Interviewer: A lone tryptophan sits on a strand at an otherwise helical site of our target, a RelE/ParE family toxin from a type II toxin-antitoxin system of Pseudomonadota.

The target is: MKIVWTDSAKDDLINIRQYLKQSVSLQYAMKVTREVGDEVTSLIQWRSKGTYVNELEELNLSQYRQLLAGQYRIVFERGDGEIFTIHMVCHTSRNLEALLRRRILSS

The starting nanobody, numbered sequentially rather than by an antibody scheme, is: DVQLQASGGGSVQAGGSLRLSCVASQNIDRFIEIGWYRQVPGSQRERVALIDIIYEYYAGSVEGRFTISRDNAKNSIYLQMNNLKPEDSAVYYCRAEGENEYWGQGTQVTVSS

Here is the predicted structure of the unmutated complex.
Amino acid sequence: MKIVWTDSAKDDLINIRQYLKQSVSLQYAMKVTREVGDEVTSLIQWRSKGTYVNELEELNLSQYRQLLAGQYRIVFERGDGEIFTIHMVCHTSRNLEALLRRRILSS
Amino acid sequence: DVQLQASGGGSVQAGGSLRLSCVASQNIDRFIEIGWYRQVPGSQRERVALIDIIYEYYAGSVEGRFTISRDNAKNSIYLQMNNLKPEDSAVYYCRAEGENEYWGQGTQVTVSS
């Protein structure tokens, strides 16, 4: 079982941490980072975890799933060979359809 | 104030190995990220390898040859550099991101053919 982070997903975390550090605190930014990381790591033990992403399931892209860590949504792809790819981390208030269009449905 | 002390540089023939160490004056769990940059005279510092709680980053030119690791008990990170090439010759700097940006002093790595 291997978890791979795309460059875009790593950038999402960097941006979230910088925003939270500036707007709340370093400690809170680190707490959120740990919560996201813990939720992703739970896939190692719970391989069936995650709900479908409705917008992608309607397109027969059922390999994509999502997790929630507090107020953050984590979109990942279940790939062949037990490779799970983390594609996006975003606040649950963000327009998911627009983000999916930019990140997953177009290159 | 945070102090970073880098060591482990030296001269080695191409194909050889070196291990860099960076010791922090406080618990490294307090940093959002920590890692290594390098600089060749006349160029800007470039990222080599970074680590945080979730993932590791490696520059494409070193991936598969360099490994970053941490030892929380010793407040340290390490860079294991294998299969060194003359192109890896540079001053290597330890950097941490926390409340502020912190840099260590450089350690010279020289790889001869």
């Amino acid at each position: 079982m291997k978890i791979v982070w795309t460059d875009s997903a790593k950038d999402d975390l960097i941006n979230i941490r910088q925003y939270l550090k500036q707007s709340v605190s370093l400690q809170y930014a680190m707490k959120v980072t740990r919560e996201v990381g813990d939720e992703v790591t739970s896939l190692i033990q719970w391989r069936s975890k995650g709900t479908y992403v409705n917008e992608l399931e309607e397109l027969n892209l059922s390999q994509y799933r999502q997790l929630l860590a507090g107020q953050y949504r984590i979109v990942f792809e279940r790939g062949d060979g037990e490779i799970f790819t983390i594609h996006m981390v975003c606040h649950t208030s963000r327009n998911l359809e627009a983000l999916l269009r930019r990140r997953i449905l177009s290159s | 104030d945070v102090q970073l002390q880098a060591s482990g540089g030296g001269s080695v023939q191409a194909g050889g190995s070196l291990r860099l160490s960076c010791v922090a004056s406080q618990n490294i769990d307090r940093f959002i990220e920590i890692g290594w940059y390098r600089q060749v005279p006349g160029s800007q510092r470039e990222r080599v390898a970074l680590i945080d709680i979730i993932y590791e980053y490696y520059a494409g030119s070193v991936e598969g040859r360099f490994t970053i690791s941490r030892d929380n008990a010793k407040n340290s990170i390490y860079l294991q550099m294998n299969n060194l090439k003359p192109e890896d010759s540079a001053v290597y700097y330890c950097r941490a991101e926390g409340e502020n940006e912190y840099w260590g002093q450089g350690t010279q790595v020289t790889v001869s053919s």

Designer: Every structure and binding outcome here is a computational prediction, not an assay result.

Interviewer: Is the binder expected to keep, gain or lose binding with I to Y at position 32 in CDR1 and Y to N at position 55 in CDR2?

Designer: The start has no reliable placement, so its contacts are unknown. This candidate is expected to lose binding. It cannot be placed either, which leaves the reason open.

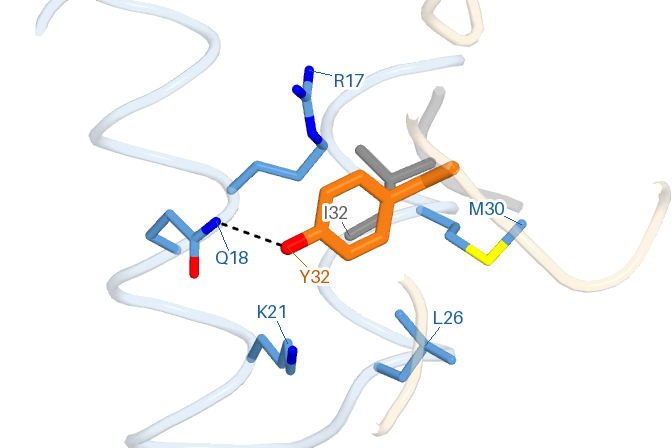
I to Y at position 32 near target R17, L26 and M30, with the old side chain gray, the new orange and target residues blue. Dashes in these pictures mark polar contacts in a single prediction; the description keeps to bonds found in a majority of the models.

Interviewer: Is R to D at position 30 predicted to improve, impair or maintain binding?

Designer: This CDR1 arginine has no known contacts. The change is predicted to improve binding, and it stays. Aspartate only grazes target M30, but negative charge may suit a site rich in lysine and arginine.

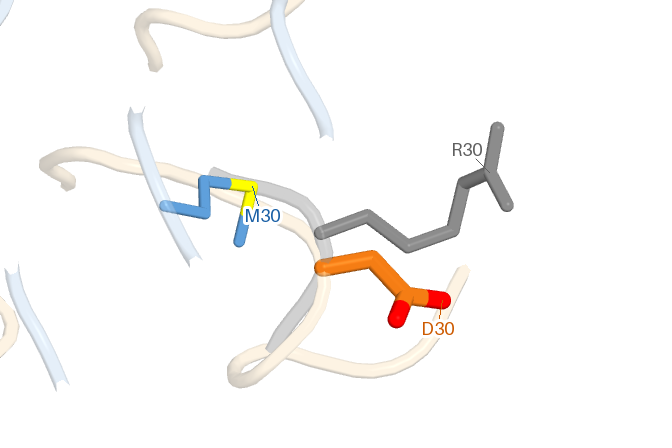
R to D at position 30, beside target M30.

Interviewer: Predict engagement after D to W at position 29, D to Y at position 30 and I to Y at position 54.

Designer: Both CDR1 aspartates brush target M30, while binder I54 in CDR2 rests against target W5, L13, T33 and G37. Probably much weaker engagement, with no dependable placement. The added bulk may not fit.

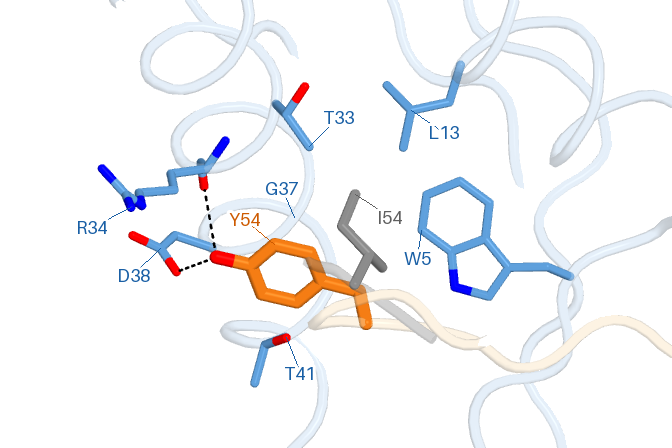
I to Y at position 54, among target W5, L13, T33 and G37.

Interviewer: Would we expect to keep, gain or lose binding with D to F at position 30, Y to V at position 55 and G to R at position 98?

Designer: The aspartate grazes target M30, the tyrosine meets target K10, and the CDR3 glycine's backbone hydrogen-bonds to target K21. A loss of binding is predicted. No clear complex emerges to separate the causes.

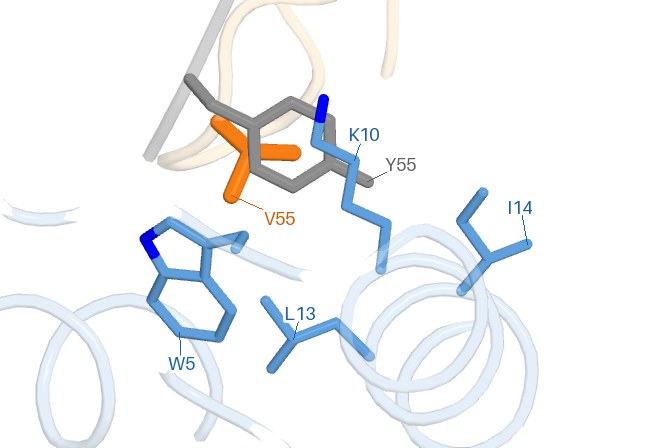
Y to V at position 55, near target W5, K10, L13 and I14.

Interviewer: Estimate the effect of I to Q at position 32, I to T at position 54 and E to S at position 97.

Designer: Binder I32 lies against target R17, L26 and M30, binder I54 covers the patch around target W5, and the CDR3 glutamate forms a salt bridge with target K21. This is expected to impair binding greatly. Placement becomes uncertain, plausibly from sacrificing nonpolar surface and a charge pair together.

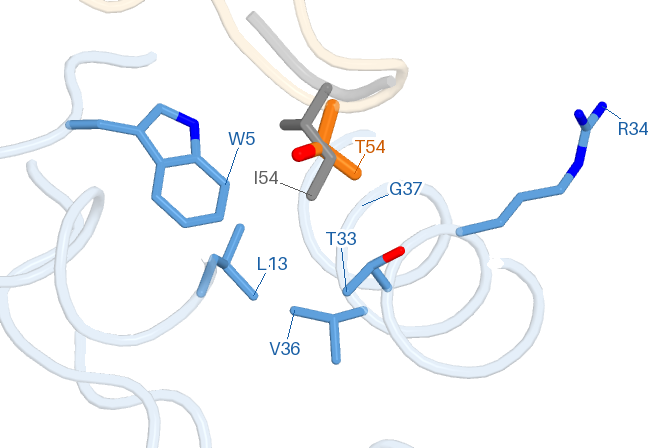
I to T at position 54, among target W5, L13 and T33.

Interviewer: What does I to V at position 54 alone mean for predicted engagement?

Designer: Isoleucine touches target W5, L13, T33 and G37. Probably no real change. Valine reaches the same residues, so the extra carbon seems dispensable. The best design so far keeps isoleucine.

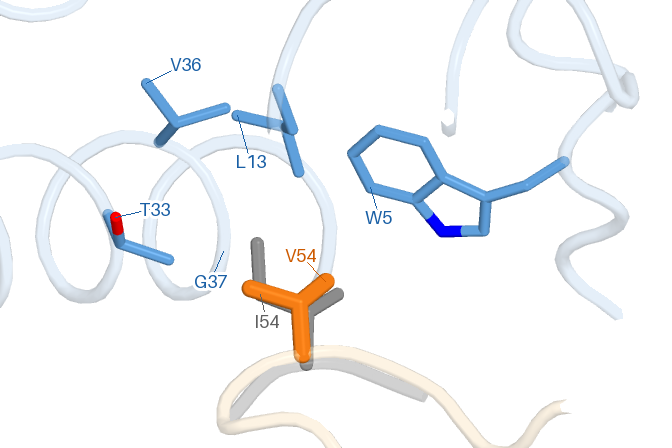
I to V at position 54, among target W5, L13, T33 and G37.

Interviewer: Is modelled binding kept, gained or lost with I to D at position 53 plus I to V at position 54?

Designer: Binder I53 in CDR2 leans on target M30, T33 and R34, and its neighbour covers the tryptophan patch. The candidate is expected to lose binding, with no trustworthy placement. Valine alone is tolerated, so suspicion falls on aspartate.

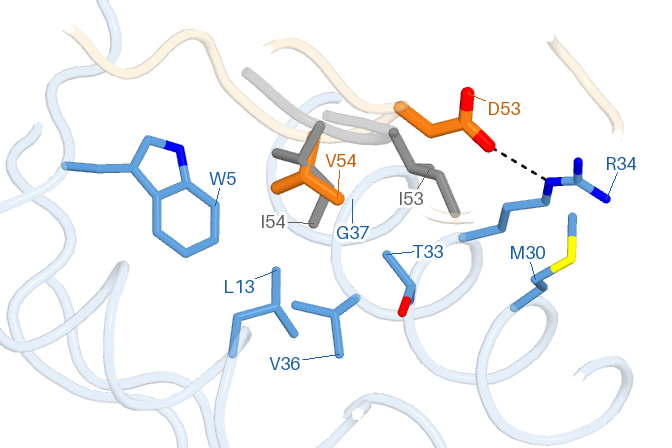
I to D at position 53 and I to V at position 54, near target W5, M30 and T33.

Interviewer: Is I to D at position 53 alone expected to improve, impair or maintain binding?

Designer: It replaces that same isoleucine against target M30, T33 and R34. It is predicted to impair binding, again leaving placement unresolved. In this background, the nonpolar contact seems useful.

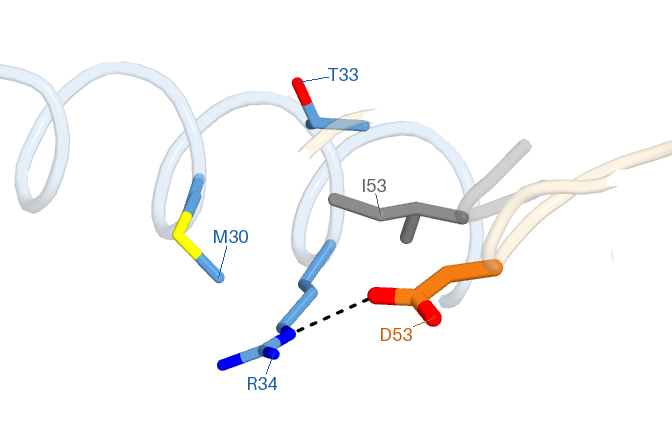
I to D at position 53, beside target M30, T33 and R34.

Interviewer: Predict the consequence of I to D at position 53, Y to F at position 55 and N to E at position 100.

Designer: The isoleucine has those same contacts, the tyrosine meets target K10, and the CDR3 asparagine brushes target K21. Much stronger engagement is predicted, and all three changes carry forward.

Binder F55 nestles against target W5, K10, L13 and I14. Binder D53 has no lasting contact, and binder E100 only skims target K21. Elsewhere, binder I32 gains target A29, binder L50 gains target I14, and binder E56 makes a backbone hydrogen bond to target K10. Shedding the hydroxyl may let the ring settle onto nonpolar surface, but no single change can take the credit. A change that hurts alone can evidently belong to a favorable combination.

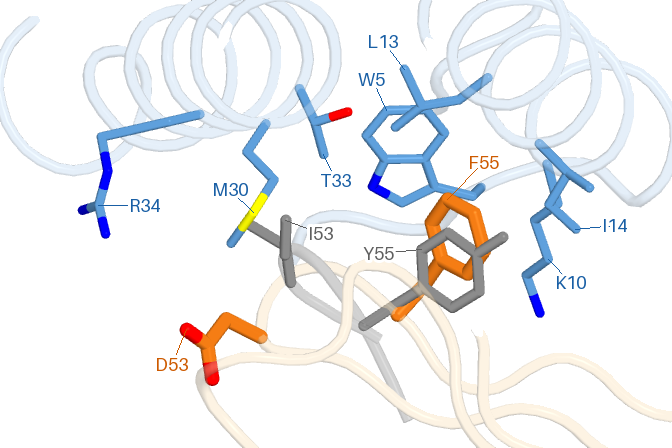
Y to F at position 55 and I to D at position 53, near target W5, K10, I14 and M30.

Interviewer: Is D to E at position 52 expected to keep, gain or lose binding?

Designer: This CDR2 aspartate forms a salt bridge with target R17. Predicted binding falls heavily. The bridge survives, but binder I32, L50 and Y57 lose their contacts with target A29, I14 and K10, respectively. The longer side chain may push the surfaces apart.

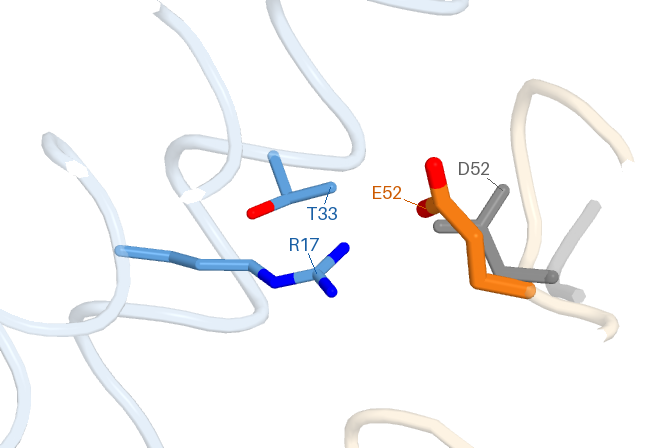
D to E at position 52, beside target R17 and T33.

Interviewer: Estimate the effect of Y to S at position 57 and E to D at position 97.

Designer: The CDR2 tyrosine rests on target K10 and I14, and the glutamate lies against target K21, pairing with its charge. Predicted binding improves, and both changes join the best design so far. Serine only skims the tyrosine's partners, aspartate keeps the bridge, and binder I54 loses target L13. These sparser contacts don't explain the gain.

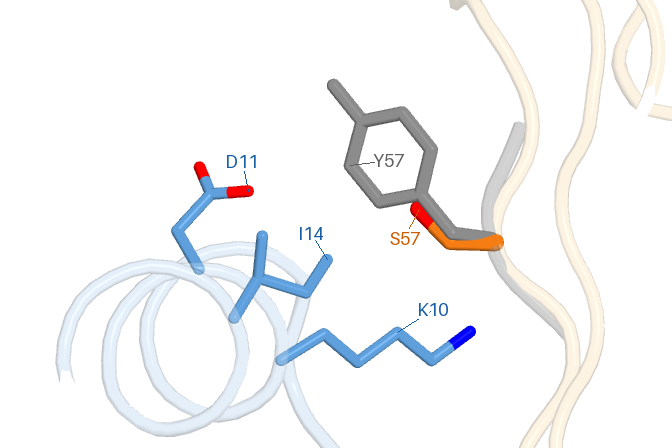
Y to S at position 57, near target K10, D11 and I14.

Interviewer: Predict engagement after F to L at position 55.

Designer: The ring spans target W5, K10, L13 and I14. Probably weaker engagement. Leucine misses target I14, although binder I54 regains target L13. The broader ring seems to fill this patch better.

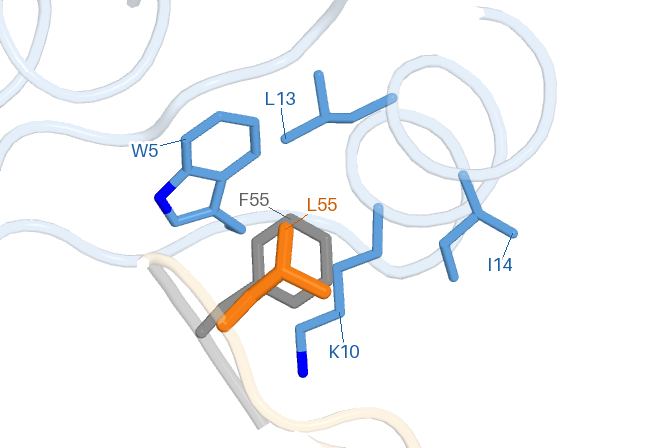
F to L at position 55, among target W5, K10, L13 and I14.

Interviewer: Do we expect to keep, gain or lose binding with D to T at position 29, D to E at position 52 and G to D at position 98?

Designer: In order, the originals graze target M30, pair with target R17 and hydrogen-bond through the backbone to target K21. Likely a large loss, without a credible placement. Glutamate at position 52 is damaging alone and may suffice to explain it.

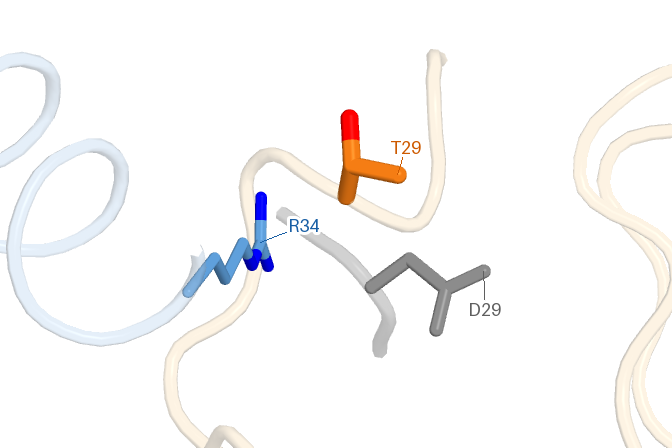
D to T at position 29, beside target R34.

Interviewer: Are L to F at position 50 and G to K at position 98 predicted to improve, impair or maintain binding?

Designer: The CDR2 leucine touches target I14, and the glycine's backbone bonds to target K21. The changes are expected to impair binding greatly. Both contacts persist, and binder D97 adds a hydrogen bond to target Q18, so the contacts leave the loss unexplained.

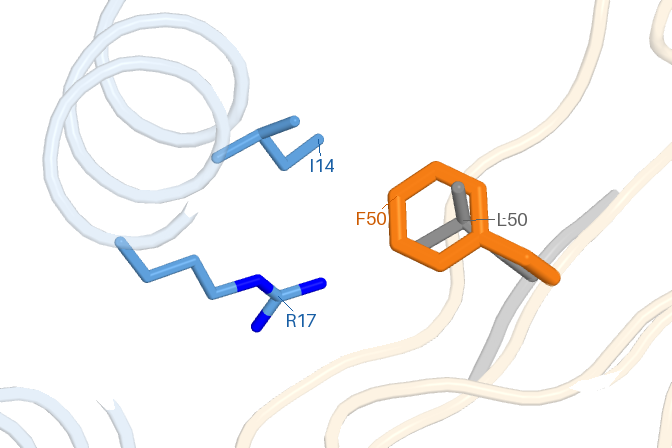
L to F at position 50, beside target I14 and R17.

Interviewer: Predict the consequence of D to F at position 29, F to Y at position 55 and E to D at position 99.

Designer: The aspartate brushes target M30, the ring covers target W5, K10, L13 and I14, and the CDR3 glutamate rests on target L26. Probably far weaker engagement. Binder F29 and D99 make only glancing contacts. Tyrosine hydrogen-bonds to the backbone of target K10, but both it and binder L50 lose target I14. Binder D53 gains a salt bridge to target R34, and binder D97 a hydrogen bond to target Q18. The polar gains may not repay the lost packing.

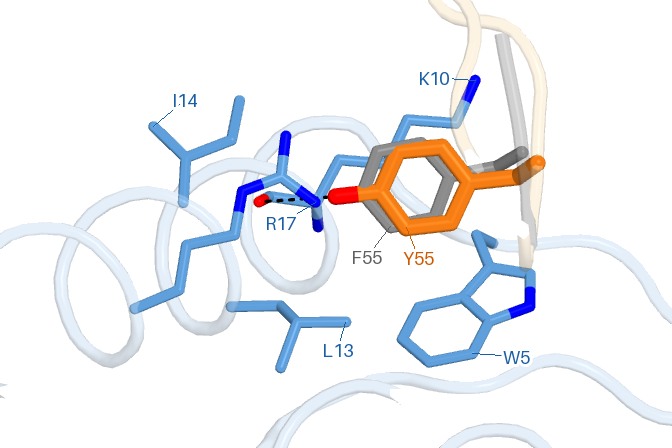
F to Y at position 55, among target W5, K10, L13 and I14.

Interviewer: Is D to R at position 52 expected to keep, gain or lose binding?

Designer: The aspartate pairs with target R17. A severe loss of binding is predicted. No settled complex emerges, presumably because two positive charges would face each other.

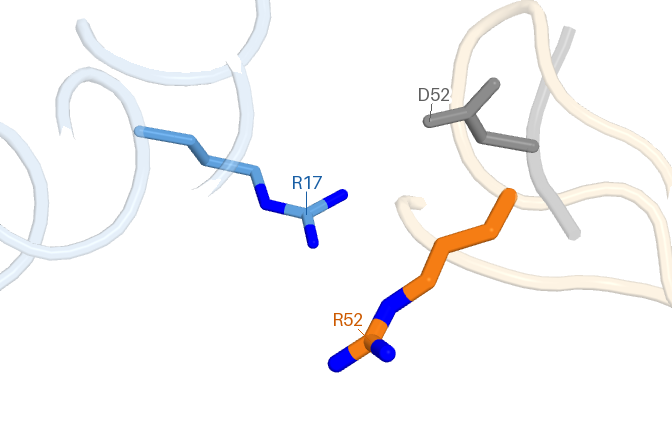
D to R at position 52, beside target R17.

Interviewer: Which design comes out best overall?

Designer: It combines R to D at position 30, I to D at position 53, Y to F at position 55, Y to S at position 57, E to D at position 97 and N to E at position 100. Its interface is confidently modelled, and its predicted binding is far better than the start's.

Its sequence is: DVQLQASGGGSVQAGGSLRLSCVASQNIDDFIEIGWYRQVPGSQRERVALIDDIFESYAGSVEGRFTISRDNAKNSIYLQMNNLKPEDSAVYYCRADGEEEYWGQGTQVTVSS

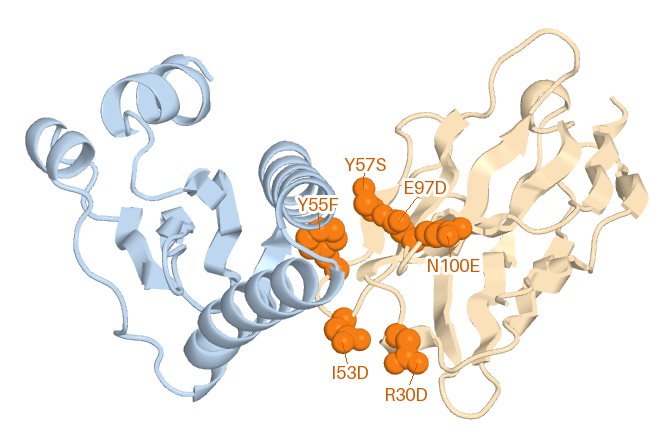
The final complex, with the target pale blue, the binder pale orange and side chains that differ from the start as orange spheres.

Interviewer: What does this target want from a binder?

Designer: The predictions favor nonpolar packing alongside well-placed acids. Position 55 suits phenylalanine against target W5, K10, L13 and I14, and position 54 takes isoleucine or, where tried alone, valine. Binder L50 covers target I14, binder I32 meets target R17, L26, A29 and M30, and binder E99 rests on target L26.

Target R17 pairs with binder E33 and D52, while target K21 takes binder D97 and the backbone of binder G98. In the framework, binder R47 pairs with target D11, though binder E63 sits near the like charge of target D7.

The predictions argue against lengthening or reversing the acid at position 52, arginine at position 30 and leucine at position 55. Bulkier residues at positions 50, 54 and 98 also look risky, though that evidence comes only from combined changes.